User: The target is a helix-turn-helix DNA binding domain protein: MNVYSPSVTTDATLSDIRERAEQITRDILALYQCVRDAKDNGYSYNELGNATGFPRGTLQNVLVGKTPRFSVSEDFFD

The starting binder is an antibody Fv: VH: QVQLVQSGAEVKKPGASVKVSCKAFGYTFTDYLIHWVRQAPGQGLEWVGWINPGNGNTRYAQKFQGRVTMTRDTSISTAYMELSRLRSDDTAVYYCARGEYSLGDRLASWGQGTMVTVSS VL: DIQMTQSPSSVSASVGDRVTIACQASQYIYNLVNWYQQRPGKAPQLLIYKASTLQSGVPSRFSGSGSGTDFTLTINSLQPEDFATYYCQQYLDYPFTFGGGTKLEIK

In silico complex, binder last:
């Protein structure tokens, strides 16, 4: 029995968890790129801050090409 | 090396229109916003708006909305600003400047300016 | 609109002096401030962006500081070529707005 493994592909539950995490990661990276593209197309810092709900530091890091840790907010939907 | 070259000085009467050109050299014209900033004689700087040469989208300061039109011709890497219904307080030097994509909205490259004089 | 209030409107100084120029925003703008130098008859030139980052090619005697609403441009050891007008500019939101300018004159 493996107590741990660098790969989770042999356990169906861990594989499903990994697959969900990968999709969320791809979606977050796509969001960050959408924000960068919008900035390049002339949207202001304030407009992007309002649309994303990002903390200021997160927004600035995204705009300089970094991939900061994504946080979920309780008021995400309003 | 980035260079922006503007059209020559203009003298206009009140009620007329003026169209200033800004030709870009040394970079991919469609990749960067072109901002327009004016300066009345002896006064400070005032932002007029920008154009995105890649898609033609524009943003204008509210005080110019309805009087300013910004366009571009990508085949000759040239941006234009047209200001209509001119009045004496539109007398200013009009600058174009290139915005920066990766570092925010800094204006690092400027044209030489175009003097527009509106006199009755 | 975000108002940028510069002070002083003019300053007289000698070569070798240290000069500070202040800029205050009417609301919190983080570090989203540029500083420009404009010599008579010339287009503005970018000196500083993000409140404190020197533009490439700008001498190290120029420095910027501040965040929030209060910002400062400092020129250490003033040189003859530094006699010009200086502008701050916010870029948090449209319309972009400039301070009224500070004219730096030789004493």
């Amino acid at each position: 029995m493996n107590v741990y493994s660098p790969s989770v592909t042999t356990d169906a539950t861990l594989s499903d968890i990994r697959e969900r995490a990968e999709q969320i990661t791809r979606d977050i990276l796509a969001l960050y790129q959408c924000v960068r593209d919008a900035k390049d197309n002339g949207y202001s810092y304030n407009e992007l801050g309002n649309a994303t709900g990002f903390p200021r530091g997160t927004l600035q890091n995204v705009l300089v090409g970094k991939t900061p840790r994504f946080s979920v907010s309780e008021d995400f939907f309003d | 090396q980035v260079q922006l070259v503007q059209s020559g000085a203009e003298v206009k009467k009140p009620g007329a229109s003026v169209k200033v050109s800004c030709k870009a050299f040394g970079y991919t014209f469609t990749d960067y916003l072109i901002h327009w900033v004016r300066q009345a004689p002896g006064q400070g700087l005032e932002w007029v708006g920008w154009i995105n040469p890649g898609n033609g989208n524009t943003r204008y300061a509210q005080k110019f909305q309805g009087r300013v039109t910004m366009t571009r011709d990508t085949s000759i890497s040239t941006a234009y600003m047209e200001l209509s219904r001119l009045r004496s307080d539109d007398t200013a030097v009009y600058y174009c400047a290139r915005g920066e994509y990766s570092l925010g909205d800094r204006l690092a490259s400027w044209g030489q300016g175009t003097m527009v004089t509106v006199s009755s | 609109d975000i108002q940028m209030t510069q002070s002083p409107s003019s300053v007289s100084a000698s070569v070798g002096d240290r000069v500070t120029i202040a800029c205050q925003a009417s609301q919190y703008i983080y570090n989203l401030v540029n500083w420009y130098q404009q010599r008579p008859g010339k287009a503005p030139q970018l000196l500083i962006y993000k409140a404190s980052t020197l533009q490439s090619g700008v001498p190290s005697r120029f420095s910027g500081s501040g965040s929030g609403t209060d910002f400062t441009l400092t020129i250490n050891s003033l040189q003859p070529e530094d006699f010009a007008t200086y502008y701050c500019q916010q870029y948090l939101d449209y319309p972009f707005t400039f301070g009224g300018g500070t004219k730096l004159e030789i004493k």

Where do they meet?

Model: The site spans target Lys39 to Glu47, where a short loop joins two helices, plus a helical patch from Arg56 to Val64. The heavy chain mainly covers target Lys39 to Gly42, while the light chain meets Ser44 to Asn46, Arg56 and Gln60. Numbering is sequential along each chain. All structures and binding effects here are predictions, not measurements.

User: Does aspartate in place of light-chain Leu92 strengthen the binder's hold on the target?

Model: Yes, it is predicted to strengthen binding. This CDR-L3 position keeps its backbone hydrogen bonds with target Tyr45 and Asn46, and trades packing against Asn46 for a salt bridge with target Arg56. That charge pairing probably explains the gain. The mutation is carried forward.

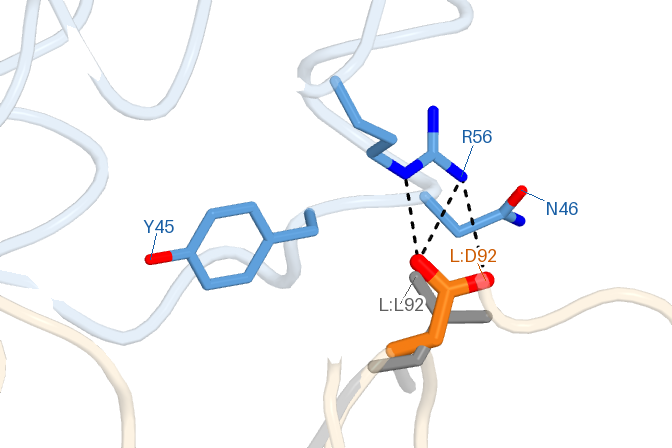
Aspartate (orange) in place of light-chain Leu92 (gray), with target Tyr45, Asn46 and Arg56 (blue). Each close-up shows one of several predicted models, with close polar atoms joined by dashes; the description keeps to bonds found in a majority of the models.

User: I'm thinking about tryptophan in place of light-chain Asp92. Worth it?

Model: Probably not; binding is predicted to fall relative to the best design so far. Tryptophan lies against target Tyr45 and Asn46, but loses the Arg56 salt bridge and the backbone bond to Tyr45. Bulk seems a poor substitute for charge, and aspartate stays.

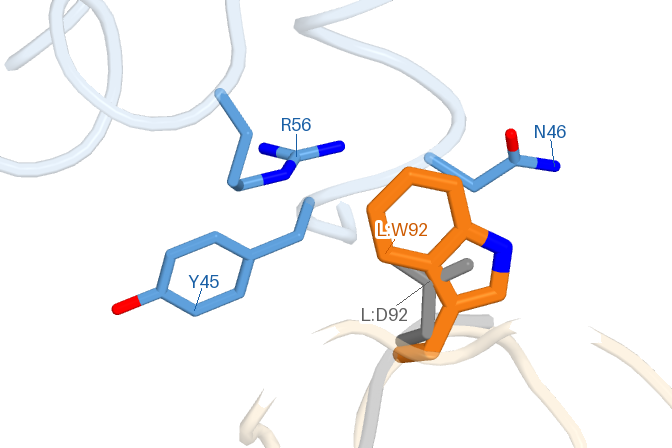
Tryptophan in place of light-chain Asp92, with target Tyr45, Asn46 and Arg56.

User: Tell me what serine in place of light-chain Tyr30 does to affinity.

Model: It leaves predicted affinity about the same. Either side chain at this CDR-L1 position rests against target Arg56, so the ring appears dispensable. Heavy-chain Tyr101 also gains contact with target Asp40, but the candidate is not kept.

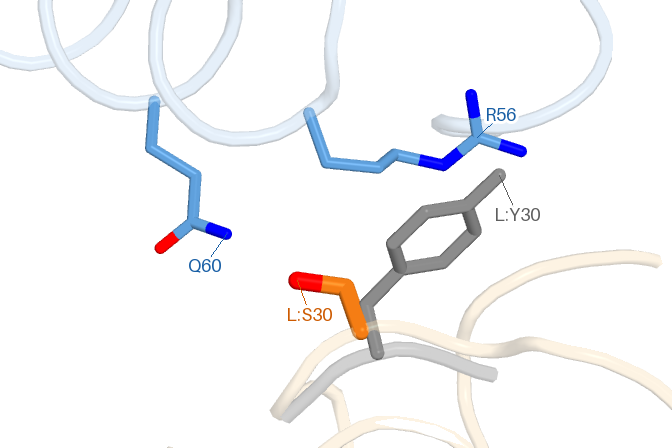
Serine in place of light-chain Tyr30, with target Arg56 and Gln60.

User: How would binding shift with tyrosine in place of heavy-chain Asp105?

Model: It is expected to weaken. In CDR-H3, aspartate forms a salt bridge with target Lys39. Tyrosine hydrogen-bonds to that lysine and contacts target Tyr45, but offers no opposite charge. Heavy-chain Asn52 and Asn55 also lose their hydrogen bonds to target Asn41, which may add to the cost. Aspartate stays.

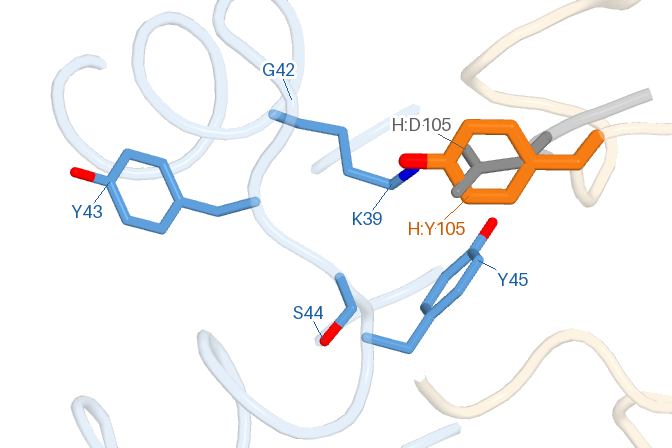
Tyrosine in place of heavy-chain Asp105, with target Lys39 and Gly42 through Tyr45.

User: Can you tell me whether phenylalanine in place of heavy-chain Leu33 damages the interface?

Model: No, predicted binding holds. This CDR-H1 leucine only grazes target Asp40 and Gly42. Phenylalanine settles against target Asn41 and Gly42, but heavy-chain Asn52 loses its hydrogen bond to Asn41. The effects may cancel, and leucine remains.

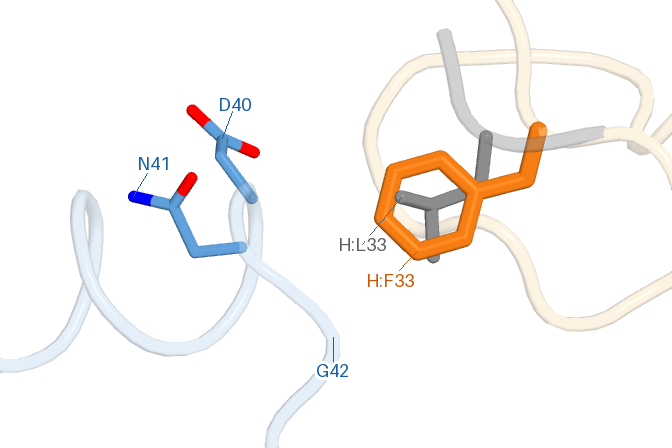
Phenylalanine in place of heavy-chain Leu33, with target Asp40, Asn41 and Gly42.

User: Does valine in place of light-chain Tyr91 strengthen binding?

Model: No, modelled binding stays roughly where it is. The CDR-L3 tyrosine leans on target Tyr45, which the shorter valine hardly reaches, suggesting that this contact contributes little. The best design so far keeps tyrosine.

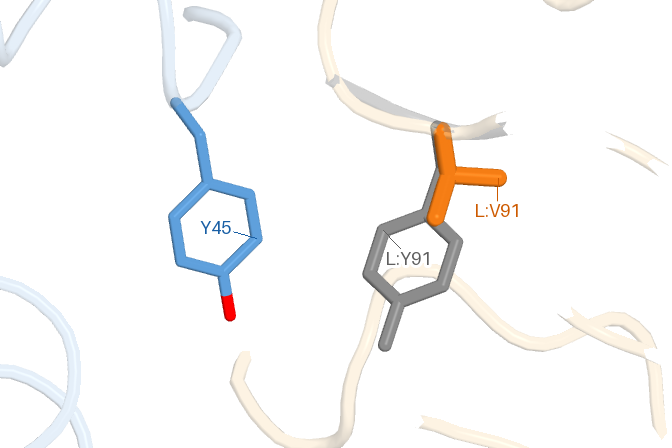
Valine in place of light-chain Tyr91, with target Tyr45.

User: Is aspartate in place of heavy-chain Leu103 worth it?

Model: Probably, yes. A gain in binding is predicted. Both side chains at this CDR-H3 position touch target Val64. Elsewhere, heavy-chain Asp105 gains contact with target Tyr45, and light-chain Leu32 with target Arg56. Aspartate is no natural partner for a nonpolar valine, so the contacts do not clearly explain the gain. The mutation joins light-chain Asp92.

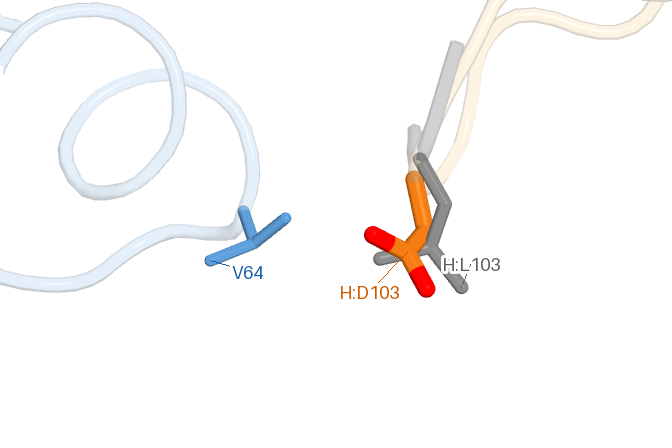
Aspartate in place of heavy-chain Leu103, with target Val64.

User: Tell me what asparagine in place of heavy-chain Tyr101 does to affinity.

Model: It raises predicted affinity. In the best design so far, this CDR-H3 tyrosine merely brushes target Lys39 and Asp40. Asparagine hydrogen-bonds to Asp40 and the backbone of Lys39, so a compact amide seems to suit this polar helix end better than a large ring. The mutation is carried forward too.

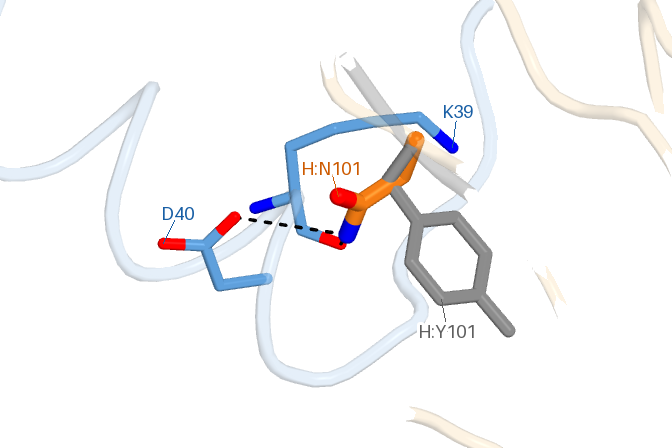
Asparagine in place of heavy-chain Tyr101, with target Lys39 and Asp40.

User: With those neighbours changed, how would binding shift with tyrosine in place of heavy-chain Asp105?

Model: It is predicted to weaken sharply. Tyrosine sits against target Lys39 and Tyr45 and hydrogen-bonds to the Tyr43 backbone. Again, the Lys39 salt bridge disappears, as do the bonds from heavy-chain Asn52 and Asn55 to target Asn41. New hydrogen bonds elsewhere apparently cannot compensate, so aspartate stays.

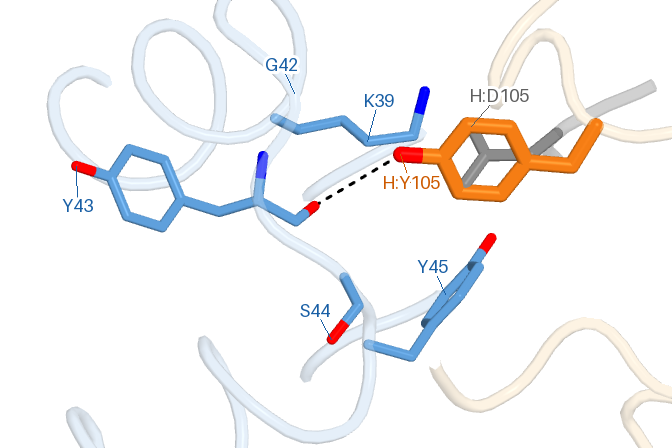
Tyrosine in place of heavy-chain Asp105, with target Lys39 and Gly42 through Tyr45.

User: Would lysine in place of heavy-chain Gly54 damage the interface?

Model: No, binding is expected to hold. Neither residue at this CDR-H2 position makes lasting contact with the target. Some nearby contacts drop out, including those of heavy-chain Trp50 and Asn55 with target Asn41, without evident cost. Glycine is retained.

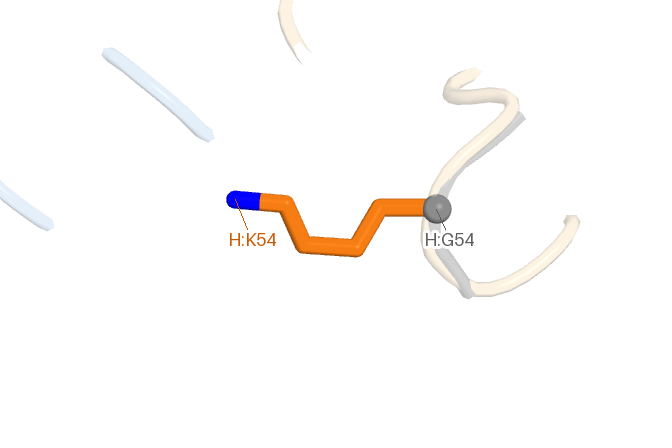
Lysine in place of heavy-chain Gly54, with no target residue near enough to draw.

User: Does serine in place of light-chain Asp92 tighten the hold on the target?

Model: No, predicted binding gets much weaker. Serine keeps the backbone bond with target Asn46, but loses the one with Tyr45 and the Arg56 salt bridge. Heavy-chain Asn101 also lets go of target Asp40. The missing charge is again a likely cause, and the candidate is dropped.

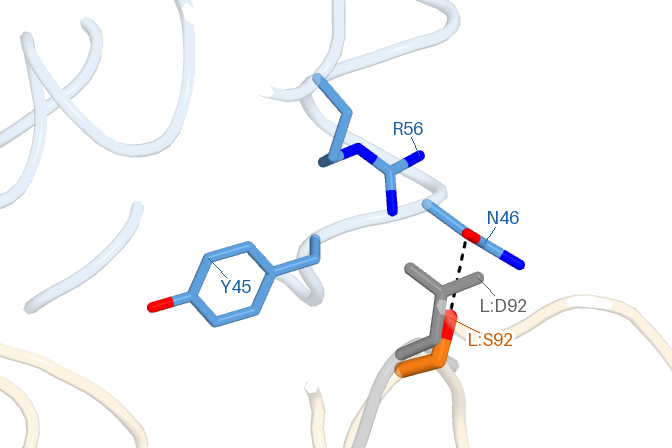
Serine in place of light-chain Asp92, with target Tyr45, Asn46 and Arg56.

User: I'm considering leucine back in place of heavy-chain Asp103. Worth it?

Model: Probably not; binding is predicted to fall steeply. The residue now leaves target Val64 and hydrogen-bonds through its backbone to target Lys39, while heavy-chain Asn101 loses its bonds to Lys39 and Asp40. Aspartate may help position the loop for its neighbour, and it stays.

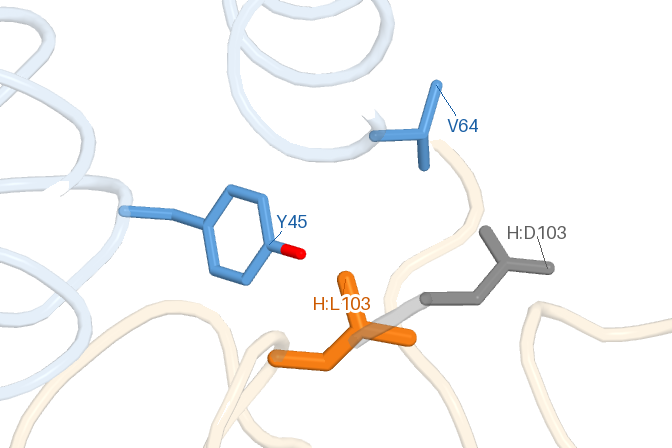
Leucine in place of heavy-chain Asp103, with the earlier binder overlaid on the new pose beside target Tyr45 and Val64.

User: Tell me what arginine in place of light-chain Tyr94 does to affinity.

Model: It lowers computed affinity greatly. The CDR-L3 tyrosine covers target Gly42 and Ser44 and hydrogen-bonds to the Gly42 backbone. Arginine gives that up for a salt bridge with target Glu47, while heavy-chain Arg59 loses its own bridge there. The candidate seems to sacrifice a close fit just to change Glu47's partner, so tyrosine remains.

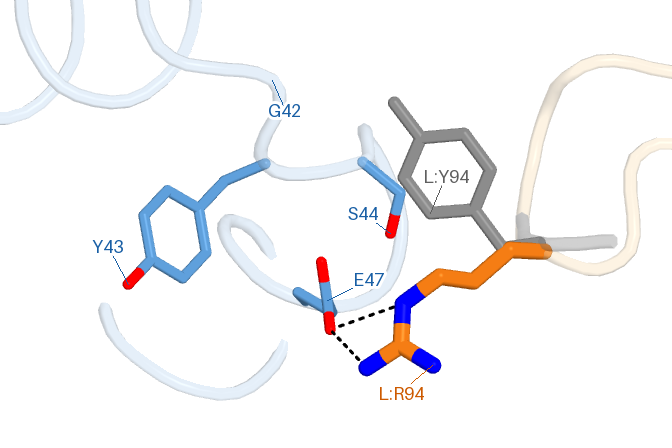
Arginine in place of light-chain Tyr94, with target Gly42, Tyr43, Ser44 and Glu47.

User: How would binding shift with glutamate in place of light-chain Asp92?

Model: Little shift is predicted. Glutamate loses the backbone bond to target Tyr45, but keeps the one to Asn46 and the Arg56 salt bridge. Since leucine, tryptophan and serine all fare worse than aspartate, negative charge looks like the deciding feature. Aspartate is retained.

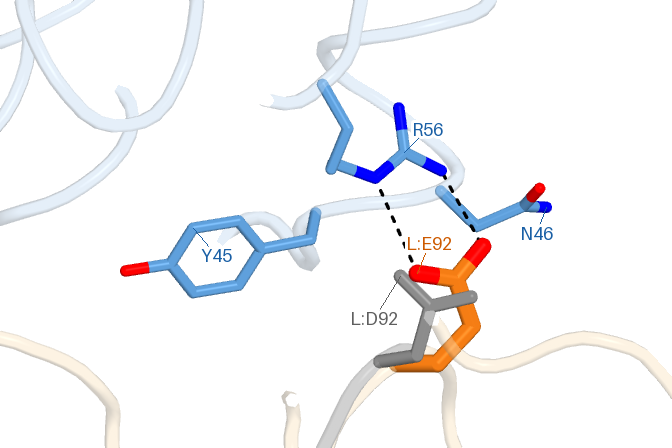
Glutamate in place of light-chain Asp92, with target Tyr45, Asn46 and Arg56.

User: Can you tell me whether glutamine in place of light-chain Asp93 damages the interface?

Model: No, modelled binding holds. This CDR-L3 aspartate hydrogen-bonds to target Ser44 and Asn46, but sits near the similarly charged Glu47. Glutamine still touches Asn46 and sheds both the bonds and the repulsion, perhaps an even trade. The mutation is not kept.

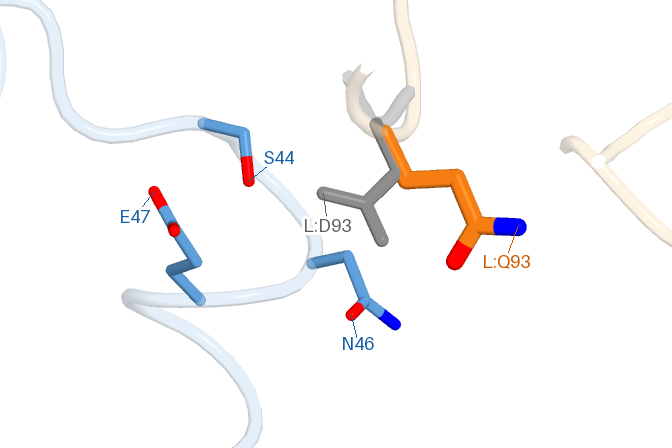
Glutamine in place of light-chain Asp93, with target Ser44, Asn46 and Glu47.

User: Which candidate is best overall?

Model: The one with aspartate in place of light-chain Leu92, aspartate in place of heavy-chain Leu103 and asparagine in place of heavy-chain Tyr101. It is predicted to bind far better than the start, with a confidently modelled interface.

Its sequence is: VH: QVQLVQSGAEVKKPGASVKVSCKAFGYTFTDYLIHWVRQAPGQGLEWVGWINPGNGNTRYAQKFQGRVTMTRDTSISTAYMELSRLRSDDTAVYYCARGENSDGDRLASWGQGTMVTVSS VL: DIQMTQSPSSVSASVGDRVTIACQASQYIYNLVNWYQQRPGKAPQLLIYKASTLQSGVPSRFSGSGSGTDFTLTINSLQPEDFATYYCQQYDDYPFTFGGGTKLEIK

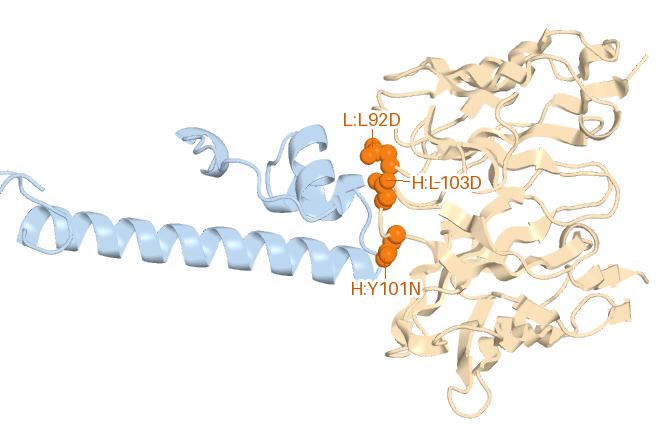
The whole final complex, with the target pale blue, the binder pale orange and the side chains that differ from the start as orange spheres.

User: What does this target want from a binder?

Model: The predictions favor acidic side chains opposite its basic residues: aspartate or glutamate at light-chain 92 for target Arg56, and aspartate at heavy-chain 105 for target Lys39. They also favor a small amide at heavy-chain 101, aspartate over leucine at heavy-chain 103, and tyrosine at light-chain 94 against the target's Gly42 loop. Light-chain 30, 91 and 93 and heavy-chain 33 and 54 tolerate the mutations tried, without gain.

They argue against trading those salt bridges for aromatic bulk or a small neutral side chain, and against giving up the fit on that loop to reach a target charge that already has a partner.